The target was a histidine kinase from Bacteroidota, possibly a single domain of it.

Target sequence: MPVSQPLDTIKTNFNRAKLLIVEDNLDHWMIMKKAMDQCLAEVTPVLATTAQQAITMLNEWHCQEWDAPKLILLDLYLPERTDGWALLRQIKNQPSPCNQIPVIILSTSNDSTDIADSYQLGSSSYIVKPNEFSGWLAYFKELRTYWWETVTLPPLQFSV

Starting minibinder sequence: RELEDVRVEITDEYIKIYFRPEGFDEELSPTFYHAMLGNIESLEDAERAAEALIEFFRFVFSQI

Structure prediction before any mutation:
Amino acid sequence: MPVSQPLDTIKTNFNRAKLLIVEDNLDHWMIMKKAMDQCLAEVTPVLATTAQQAITMLNEWHCQEWDAPKLILLDLYLPERTDGWALLRQIKNQPSPCNQIPVIILSTSNDSTDIADSYQLGSSSYIVKPNEFSGWLAYFKELRTYWWETVTLPPLQFSV
Amino acid sequence: RELEDVRVEITDEYIKIYFRPEGFDEELSPTFYHAMLGNIESLEDAERAAEALIEFFRFVFSQI
């Protein structure tokens, strides 16, 4: 388990940490925020309700590296699935380091084609939206375990 | 969905995980890699990160 210097870099994952949630369903936003309050309280959820708003926010953040989100949750239907795919492509087409922020797709669809397409387009994962709050808690606990407690989230300066 | 054919490749630049969720054909099977290993400076740390990432994917696909 943790011993010394690597844990110090894991702790920096939480410094001023933001999670960008791109979601036009405010009920789903509130459920996710509530789940984060319970199991990921160190991280500030930030809402964008449209693809345009998300891009505007990301463009503002690239000039101030310490403000960039550590992870992006992206609803596939914004309001159409073509909007979600276009946003994913736009994020991955940003200059480094913005294009290296992990993006996780959220969708009610469990279609294997949608899932496979998301990974091929560079998403880090695909979450099928649960129907109950306990499912959201389980997802956010798992997100915490891997993305915040196990790996170093992208620094704004990538070392080769 | 269970993950089949799980295989891990670890380099000094990335962890790459190959897997095929049950019911996906080989042409649709995702290959995932994590190019942002950050400051993982030992093979032991990289192996732990890979195991955690595999468990994350097992959880995610168990919900599908």
């Amino acid at each position: 388990m943790p011993v010394s210097q690597p844990l110090d870099t894991i702790k920096t994952n939480f410094n001023r940490a933001k999670l960008l949630i791109v979601e036009d369903n405010l009920d789903h936003w509130m459920i996710m925020k509530k789940a984060m309050d319970q199991c990921l309280a160190e991280v500030t959820p930030v809402l964008a309700t449209t693809a345009q708003q998300a891009i505007t926010m990301l463009n503002e953040w690239h000039c101030q590296e310490w403000d960039a989100p550590k992870l992006i949750l992206l609803d596939l239907y914004l309001p159409e699935r073509t909007d979600g795919w276009a946003l994913l492509r736009q994020i991955k087409n940003q200059p480094s380091p913005c294009n290296q922020i992990p993006v996780i797709i959220l969708s009610t669809s469990n279609d294997s084609t949608d899932i496979a397409d998301s990974y091929q387009l560079g998403s880090s994962s695909y979450i099928v939206k649960p129907n109950e709050f306990s499912g959201w808690l389980a997802y956010f606990k798992e997100l915490r375990t891997y993305w915040w407690e196990t790996v170093t989230l992208p620094p704004l300066q990538f070392s080769v | 969905r269970e993950l089949e054919d799980v295989r891990v490749e670890i380099t000094d630049e990335y962890i790459k995980i190959y897997f095929r969720p049950e019911g996906f054909d080989e042409e649709l099977s995702p290959t995932f890699y994590h190019a942002m290993l950050g400051n993982i400076e030992s093979l032991e740390d990289a192996e732990r990160a890979a195991e955690a990432l595999i468990e994350f994917f097992r959880f995610v696909f168990s919900q599908i």

All structures and outcomes described here were computed predictions, and none came from a measurement of binding.

## Phe24 to Met

Changing binder loop residue Phe24 to Met left computed binding about the same. Phe had rested against target Ser112 and Ile115, whereas Met lay against Ser112 and Ala116, and binder Arg1 gained a hydrogen bond to that serine. A flexible hydrophobic chain apparently served as well as a ring. The starting design was kept.

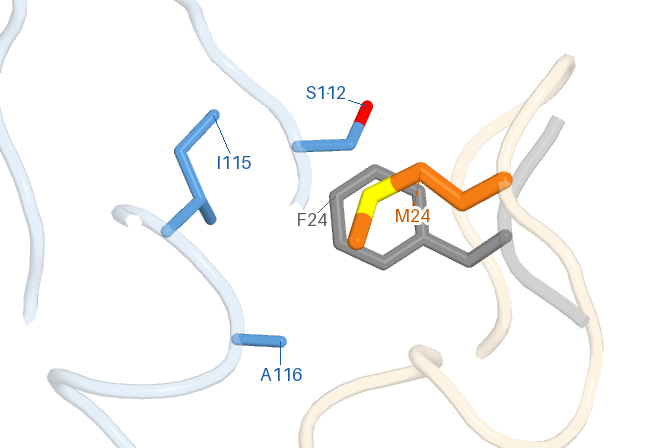
Phe24 to Met, with the old side chain in gray, the new one in orange, and target Ser112, Ile115 and Ala116 in blue. The close-ups each come from a single predicted structure, whose polar contacts are dashed; the text goes by what most predictions agree on, which may be fewer bonds.

## Phe56 to Val

Computed binding went down sharply with Phe56 to Val in the binder's helix. The ring had sat among target Ser125, Glu142, Leu143, Tyr146 and Trp147, and the mutant could not be placed reliably. Val is probably too short to fill this partly aromatic site, and its branching suits helices poorly.

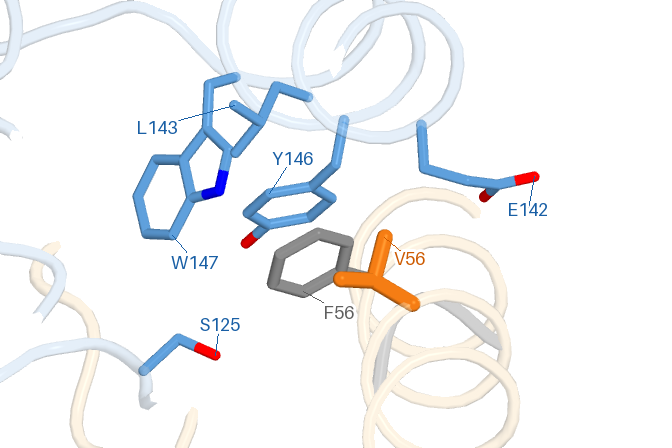
Phe56 to Val, laid onto the earlier design's pose, with target Ser125, Glu142, Leu143, Tyr146 and Trp147.

## Phe56 to Asn

At the same binder position, Phe56 to Asn also sent computed binding far down, leaving no dependable model of the complex. With both a small hydrophobic residue and a small polar one faring badly, the site appeared to need a large nonpolar side chain.

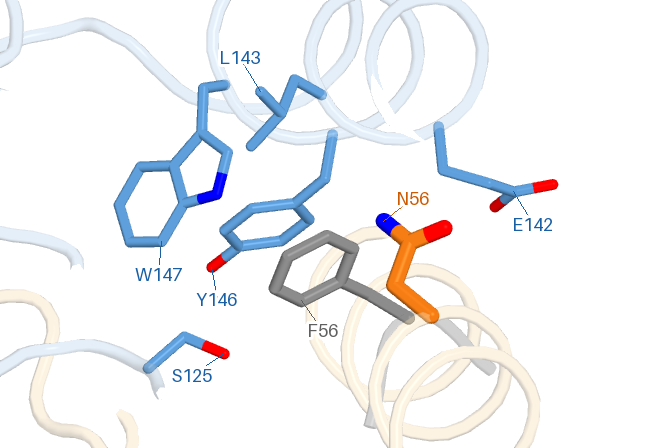
Phe56 to Asn, superimposed on the earlier design's pose, with target Ser125, Glu142, Leu143, Tyr146 and Trp147.

## Phe61 to Thr

Near the end of the binder's helix, Phe61 to Thr brought computed binding down steeply. Phe had contacted target Ile115 and Tyr119, and the mutant's position on the target was uncertain. Thr is short and branches next to the backbone, which may have unsettled the helix.

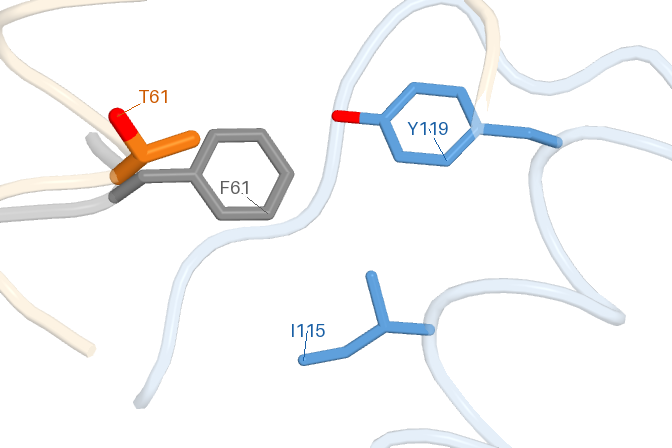
Phe61 to Thr beside target Ile115 and Tyr119.

## Gly38 to Thr

Computed binding held roughly steady with Gly38 to Thr in a binder loop. Gly had made no consistent contact, and Thr only grazed target Thr152 and Gln157. The binder shifted, separating its Pro30 from target Tyr119 and its Phe32 from target Ser124. The replacement was not kept.

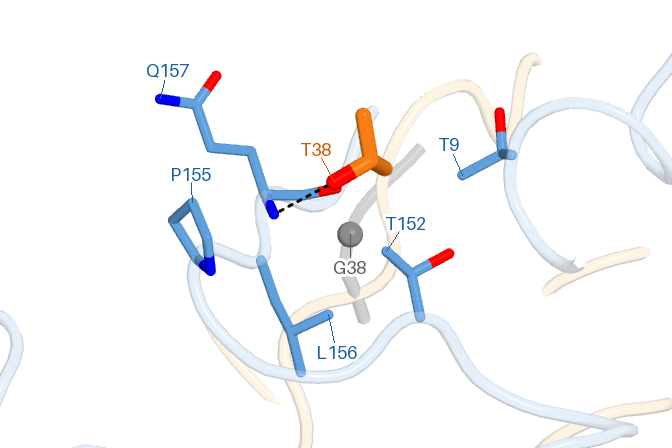
Gly38 to Thr with target Thr9, Thr152, Pro155, Leu156 and Gln157.

## Phe57 to Leu

With Phe57 to Leu in the binder's helix, computed binding went up. Leu lay against target Tyr119 as Phe had, and binder Leu37 gained a contact with target Gln100. The smaller, helix-favoring side chain may have let the binder settle better while preserving a hydrophobic contact. This mutant became the best design so far and the basis for the next replacement.

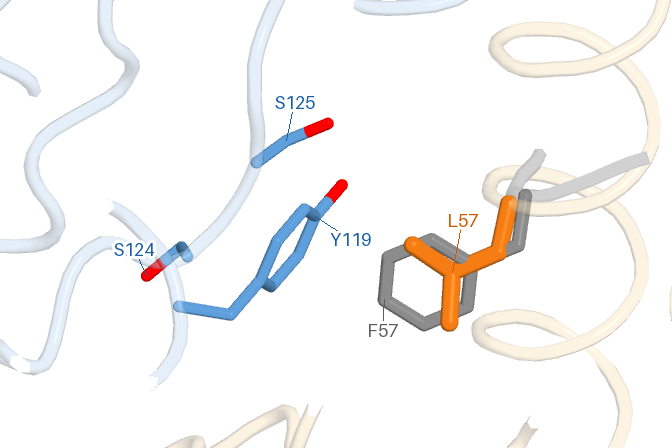
Phe57 to Leu near target Tyr119, Ser124 and Ser125.

## Ala52 to Lys

Changing Ala52 to Lys in the binder's helix lowered computed binding. Both residues touched target Tyr146 and Thr150, so no lost partner explained the decline. A long, charged chain may have been harder to accommodate there than a methyl group.

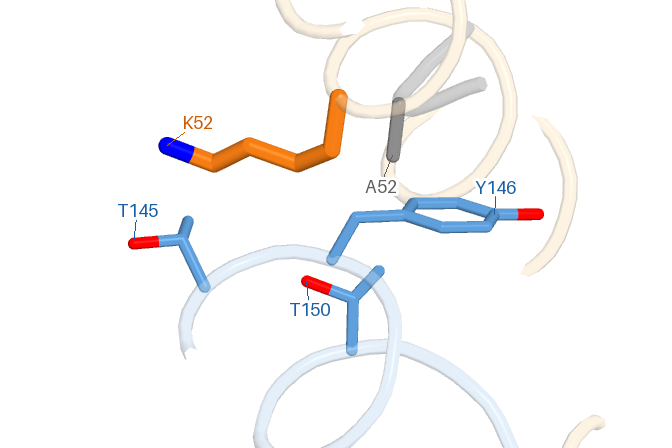
Ala52 to Lys with target Thr145, Tyr146 and Thr150.

## His34 to Leu

Computed binding went down for His34 to Leu in a binder loop. In the best design so far, His leaned on target Trp147, whereas Leu found no lasting partner. The added hydrophobicity apparently did not make up for the shape or polarity of His.

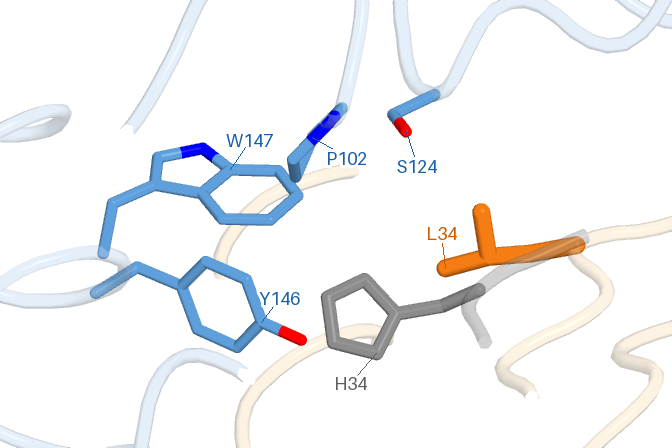
His34 to Leu with target Pro102, Ser124, Tyr146 and Trp147.

## Thr31 to Lys

In the binder's third strand, Thr31 to Lys took computed binding down. Thr had only brushed target Tyr119 and Gln120, while Lys settled against Gln120. The binder moved, and its Tyr33 met target Ser124 and hydrogen-bonded to that residue's backbone, but its Leu37 left target Gln100. The new contacts seemingly did not repay the rearrangement.

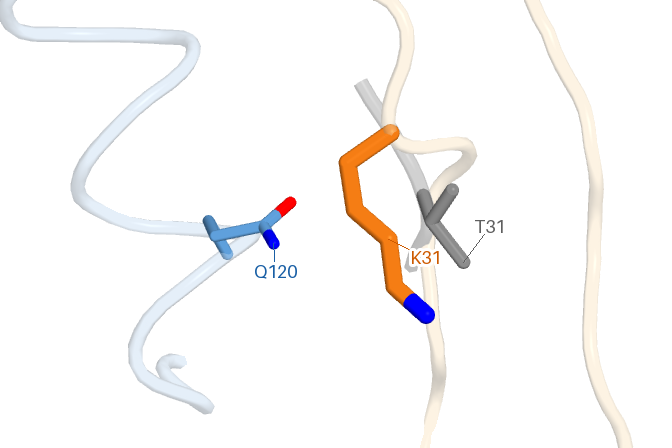
Thr31 to Lys beside target Gln120, with the old binder laid onto the new pose.

## Thr31 to Trp

Binder Thr31 to Trp likewise reduced computed binding. Trp rested on target Tyr119, but the binder again shifted and its Leu37 lost target Gln100. Since chemically different large residues both did worse, the compact, strand-favoring Thr may have mattered mainly for the binder's shape.

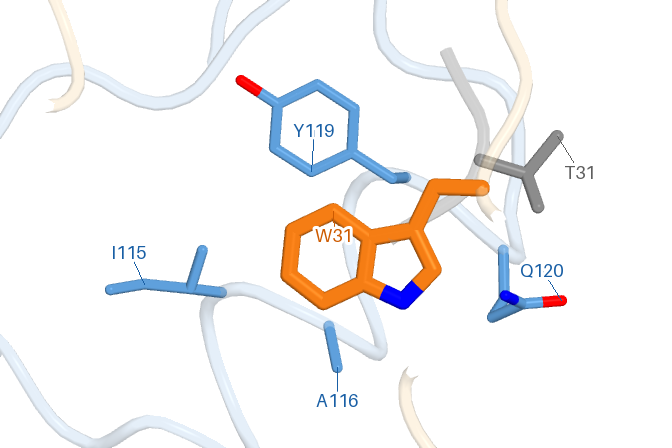
Thr31 to Trp with target Ile115, Ala116, Tyr119 and Gln120.

## His34 to Phe

Computed binding fell with binder His34 to Phe. Phe kept the contact with target Trp147 and added one with Ser124, so the contacts did not explain the result. Taken with the Leu mutant, it suggested that the polarity of His suited this loop.

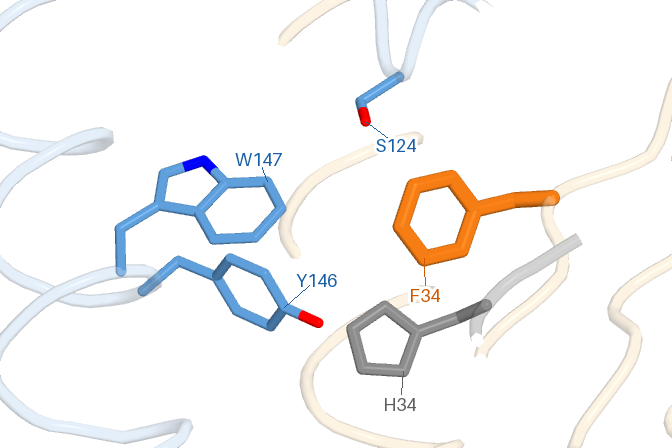
His34 to Phe near target Ser124, Tyr146 and Trp147, with the old binder superimposed on the new pose.

## Phe32 to Ser

Phe32 to Ser, in the binder's third strand, made little difference to computed binding. Phe had lain against target Tyr119 and Ser124, and Ser kept the former contact while hydrogen-bonding to the backbone of the latter. The binder shifted, and its Phe56 lost target Ser125. The hydrogen bond may have offset the missing ring, but the replacement was not carried forward.

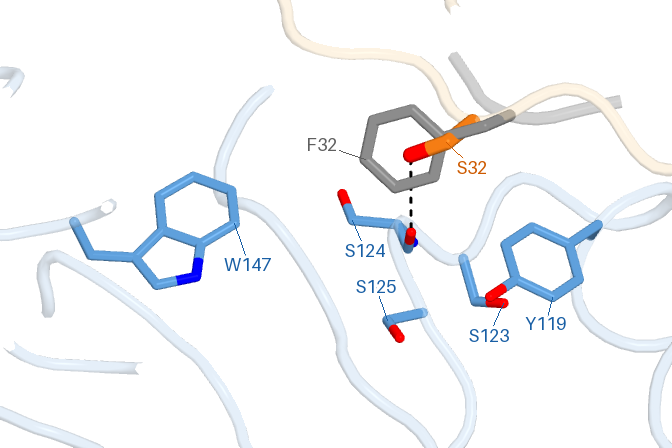
Phe32 to Ser with target Tyr119, Ser123, Ser124, Ser125 and Trp147.

## Tyr33 to Arg

At the next position in the binder's strand, Tyr33 to Arg moved computed binding down. Neither side chain touched the target consistently, so direct contacts offered no explanation.

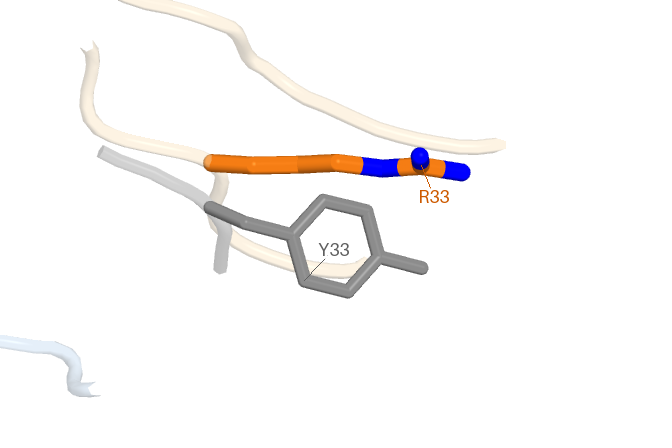
Tyr33 to Arg, with no target residue close enough to be drawn.

## Phe59 to Ile

A large drop in computed binding followed Phe59 to Ile in the binder's helix. The ring had covered Ala138, Tyr139 and Glu142 on a target helix, and the mutant had no trustworthy placement. Hydrophobicity alone seemed insufficient, perhaps because branched Ile lacks the reach and flat face of Phe.

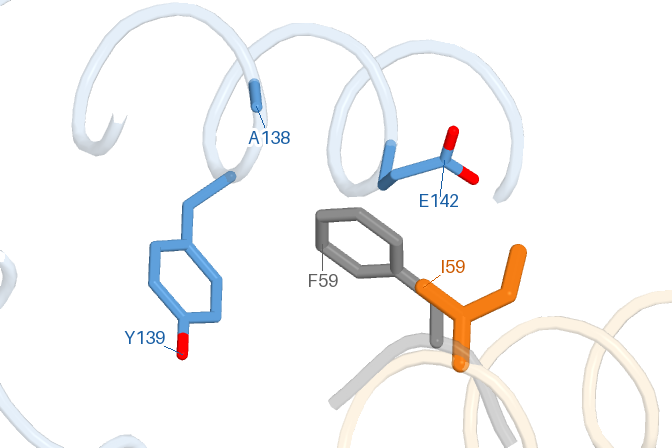
Phe59 to Ile beside target Ala138, Tyr139 and Glu142.

## Phe32 to His

Computed binding went down with binder Phe32 to His. Unlike Phe or Ser, His held neither target Tyr119 nor Ser124. As the binder moved, its Tyr33 reached target Tyr119 and its Leu37 lost target Gln100. Keeping a ring apparently mattered less than keeping this position engaged with the target.

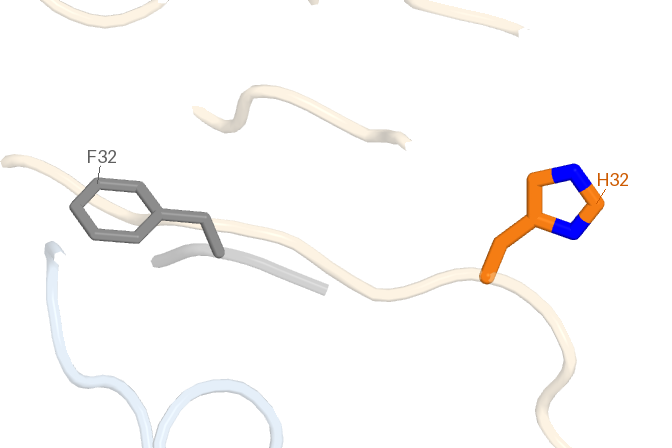
Phe32 to His, with the old binder laid onto the new pose and no target residue near enough to be drawn.

## Tyr33 to Thr

Binder Tyr33 to Thr lowered computed binding. Again, neither the old nor the new residue had a stable target contact. Because Arg had also done worse, Tyr may have supported the binder's own fold.

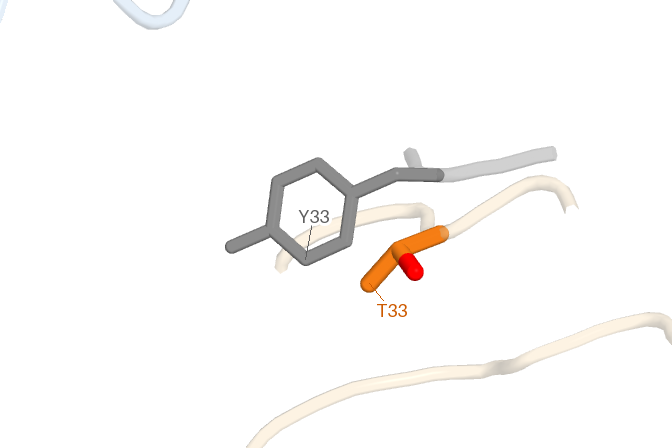
Tyr33 to Thr, with no target residue within drawing range.

## Phe32 to Lys

With binder Phe32 to Lys, computed binding declined. The contacts with target Tyr119 and Ser124 gave way to a hydrogen bond from the Lys backbone to target Gln120. In the shifted complex, binder Tyr33 met target Ala116 and binder Ala35 met target Tyr119 and Ser124, while binder Leu37 and Leu53 lost target Gln100 and Tyr146, respectively. As with His, neighbors seemed unable to stand in for position 32.

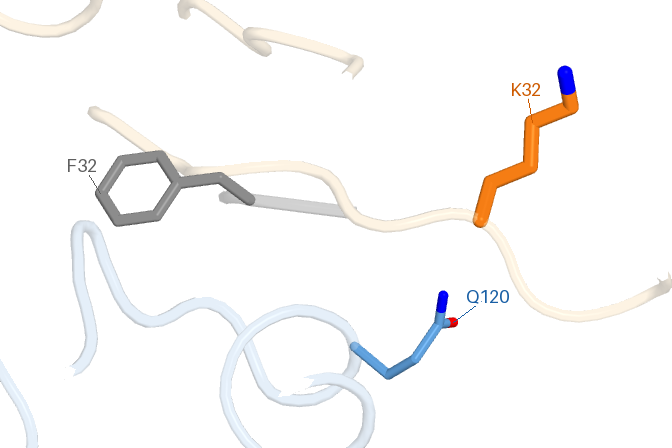
Phe32 to Lys beside target Gln120, with the old binder overlaid on the new pose.

## Pro30 to Lys

Changing binder loop residue Pro30 to Lys sent computed binding down. Pro had rested on target Tyr119, whereas Lys lay along target Ser123 and Ser124 and hydrogen-bonded to the backbones of Gly122 and Ser123. The binder shifted, bringing its Leu28 to target Tyr119 and its Met36 to target Gln100, while its Leu37 traded target Gln100 for Val151. Losing the rigidity of Pro may have outweighed these gains.

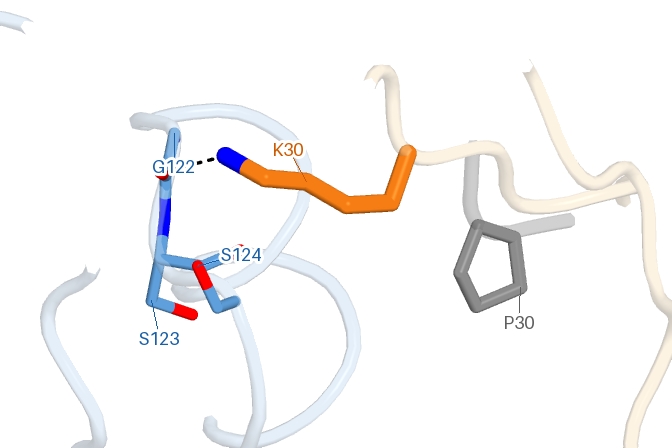
Pro30 to Lys near target Gly122, Ser123 and Ser124, with the old binder laid onto the new pose.

## Phe61 to Gln

Computed binding went up sharply with Phe61 to Gln in the binder's helix. Gln only skimmed target Ile115 and Tyr119, which Phe had pressed against. The binder repositioned, and its Leu28, Pro30 and Tyr33 gained contacts with target Tyr119, Ser124 and Gln100, respectively. Its Leu37, Leu53 and Phe56 lost their respective contacts with target Gln100, Tyr146 and Ser125, so these appeared dispensable.

Removing the ring may have let the binder sit more favorably, with Gln supporting the helix better than Thr. Thr, however, had been tried before binder Leu57 was present, so the comparison was indirect. The replacement was kept.

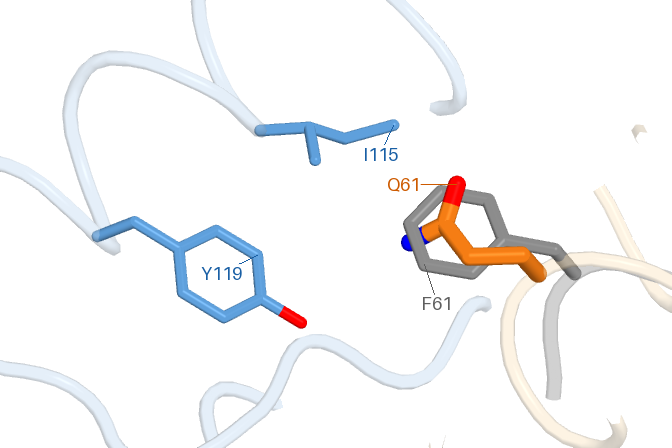
Phe61 to Gln beside target Ile115 and Tyr119.

## Final design

The best design overall combined Phe57 to Leu with Phe61 to Gln. Its computed binding was far above that of the start, and its interface was predicted with confidence.

Final sequence: RELEDVRVEITDEYIKIYFRPEGFDEELSPTFYHAMLGNIESLEDAERAAEALIEFLRFVQSQI

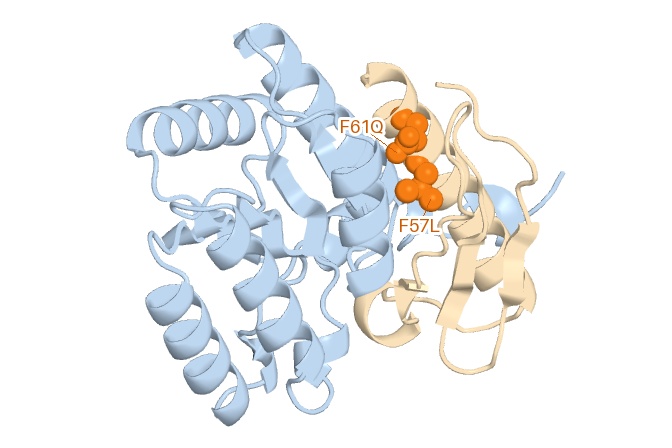
The whole final complex, with the target in pale blue, the binder in pale orange, and the side chains that differ from the start as orange spheres.

## What the predictions favored

The predictions favored large aromatic side chains at binder positions 56 and 59. In the final model, Phe56 sat among target Ile104, Glu142, Leu143, Tyr146 and Trp147, and binder Phe59 covered target Ala138, Tyr139 and Glu142. Elsewhere on the binder's helix, they preferred small Ala to Lys at 52, Leu to Phe at 57, and polar, helix-compatible Gln at 61.

The binder's loops and third strand extended the interface, with Phe19, Leu28 and Pro30 around target Tyr119. Binder Phe32 met target Ser124 and Trp147, and binder Met36, which was never varied, met target Pro97, Gln100, Ile101 and Pro102. The predictions favored retaining binder Pro30, Thr31, Tyr33 and His34, and tolerated Met at 24 and Ser at 32.

They disfavored smaller residues at binder positions 56 and 59, the β-branched residues tried in the helix, and Lys or Arg wherever these were introduced. Extra contacts alone were a poor guide, since several mutants gained them while computed binding went down.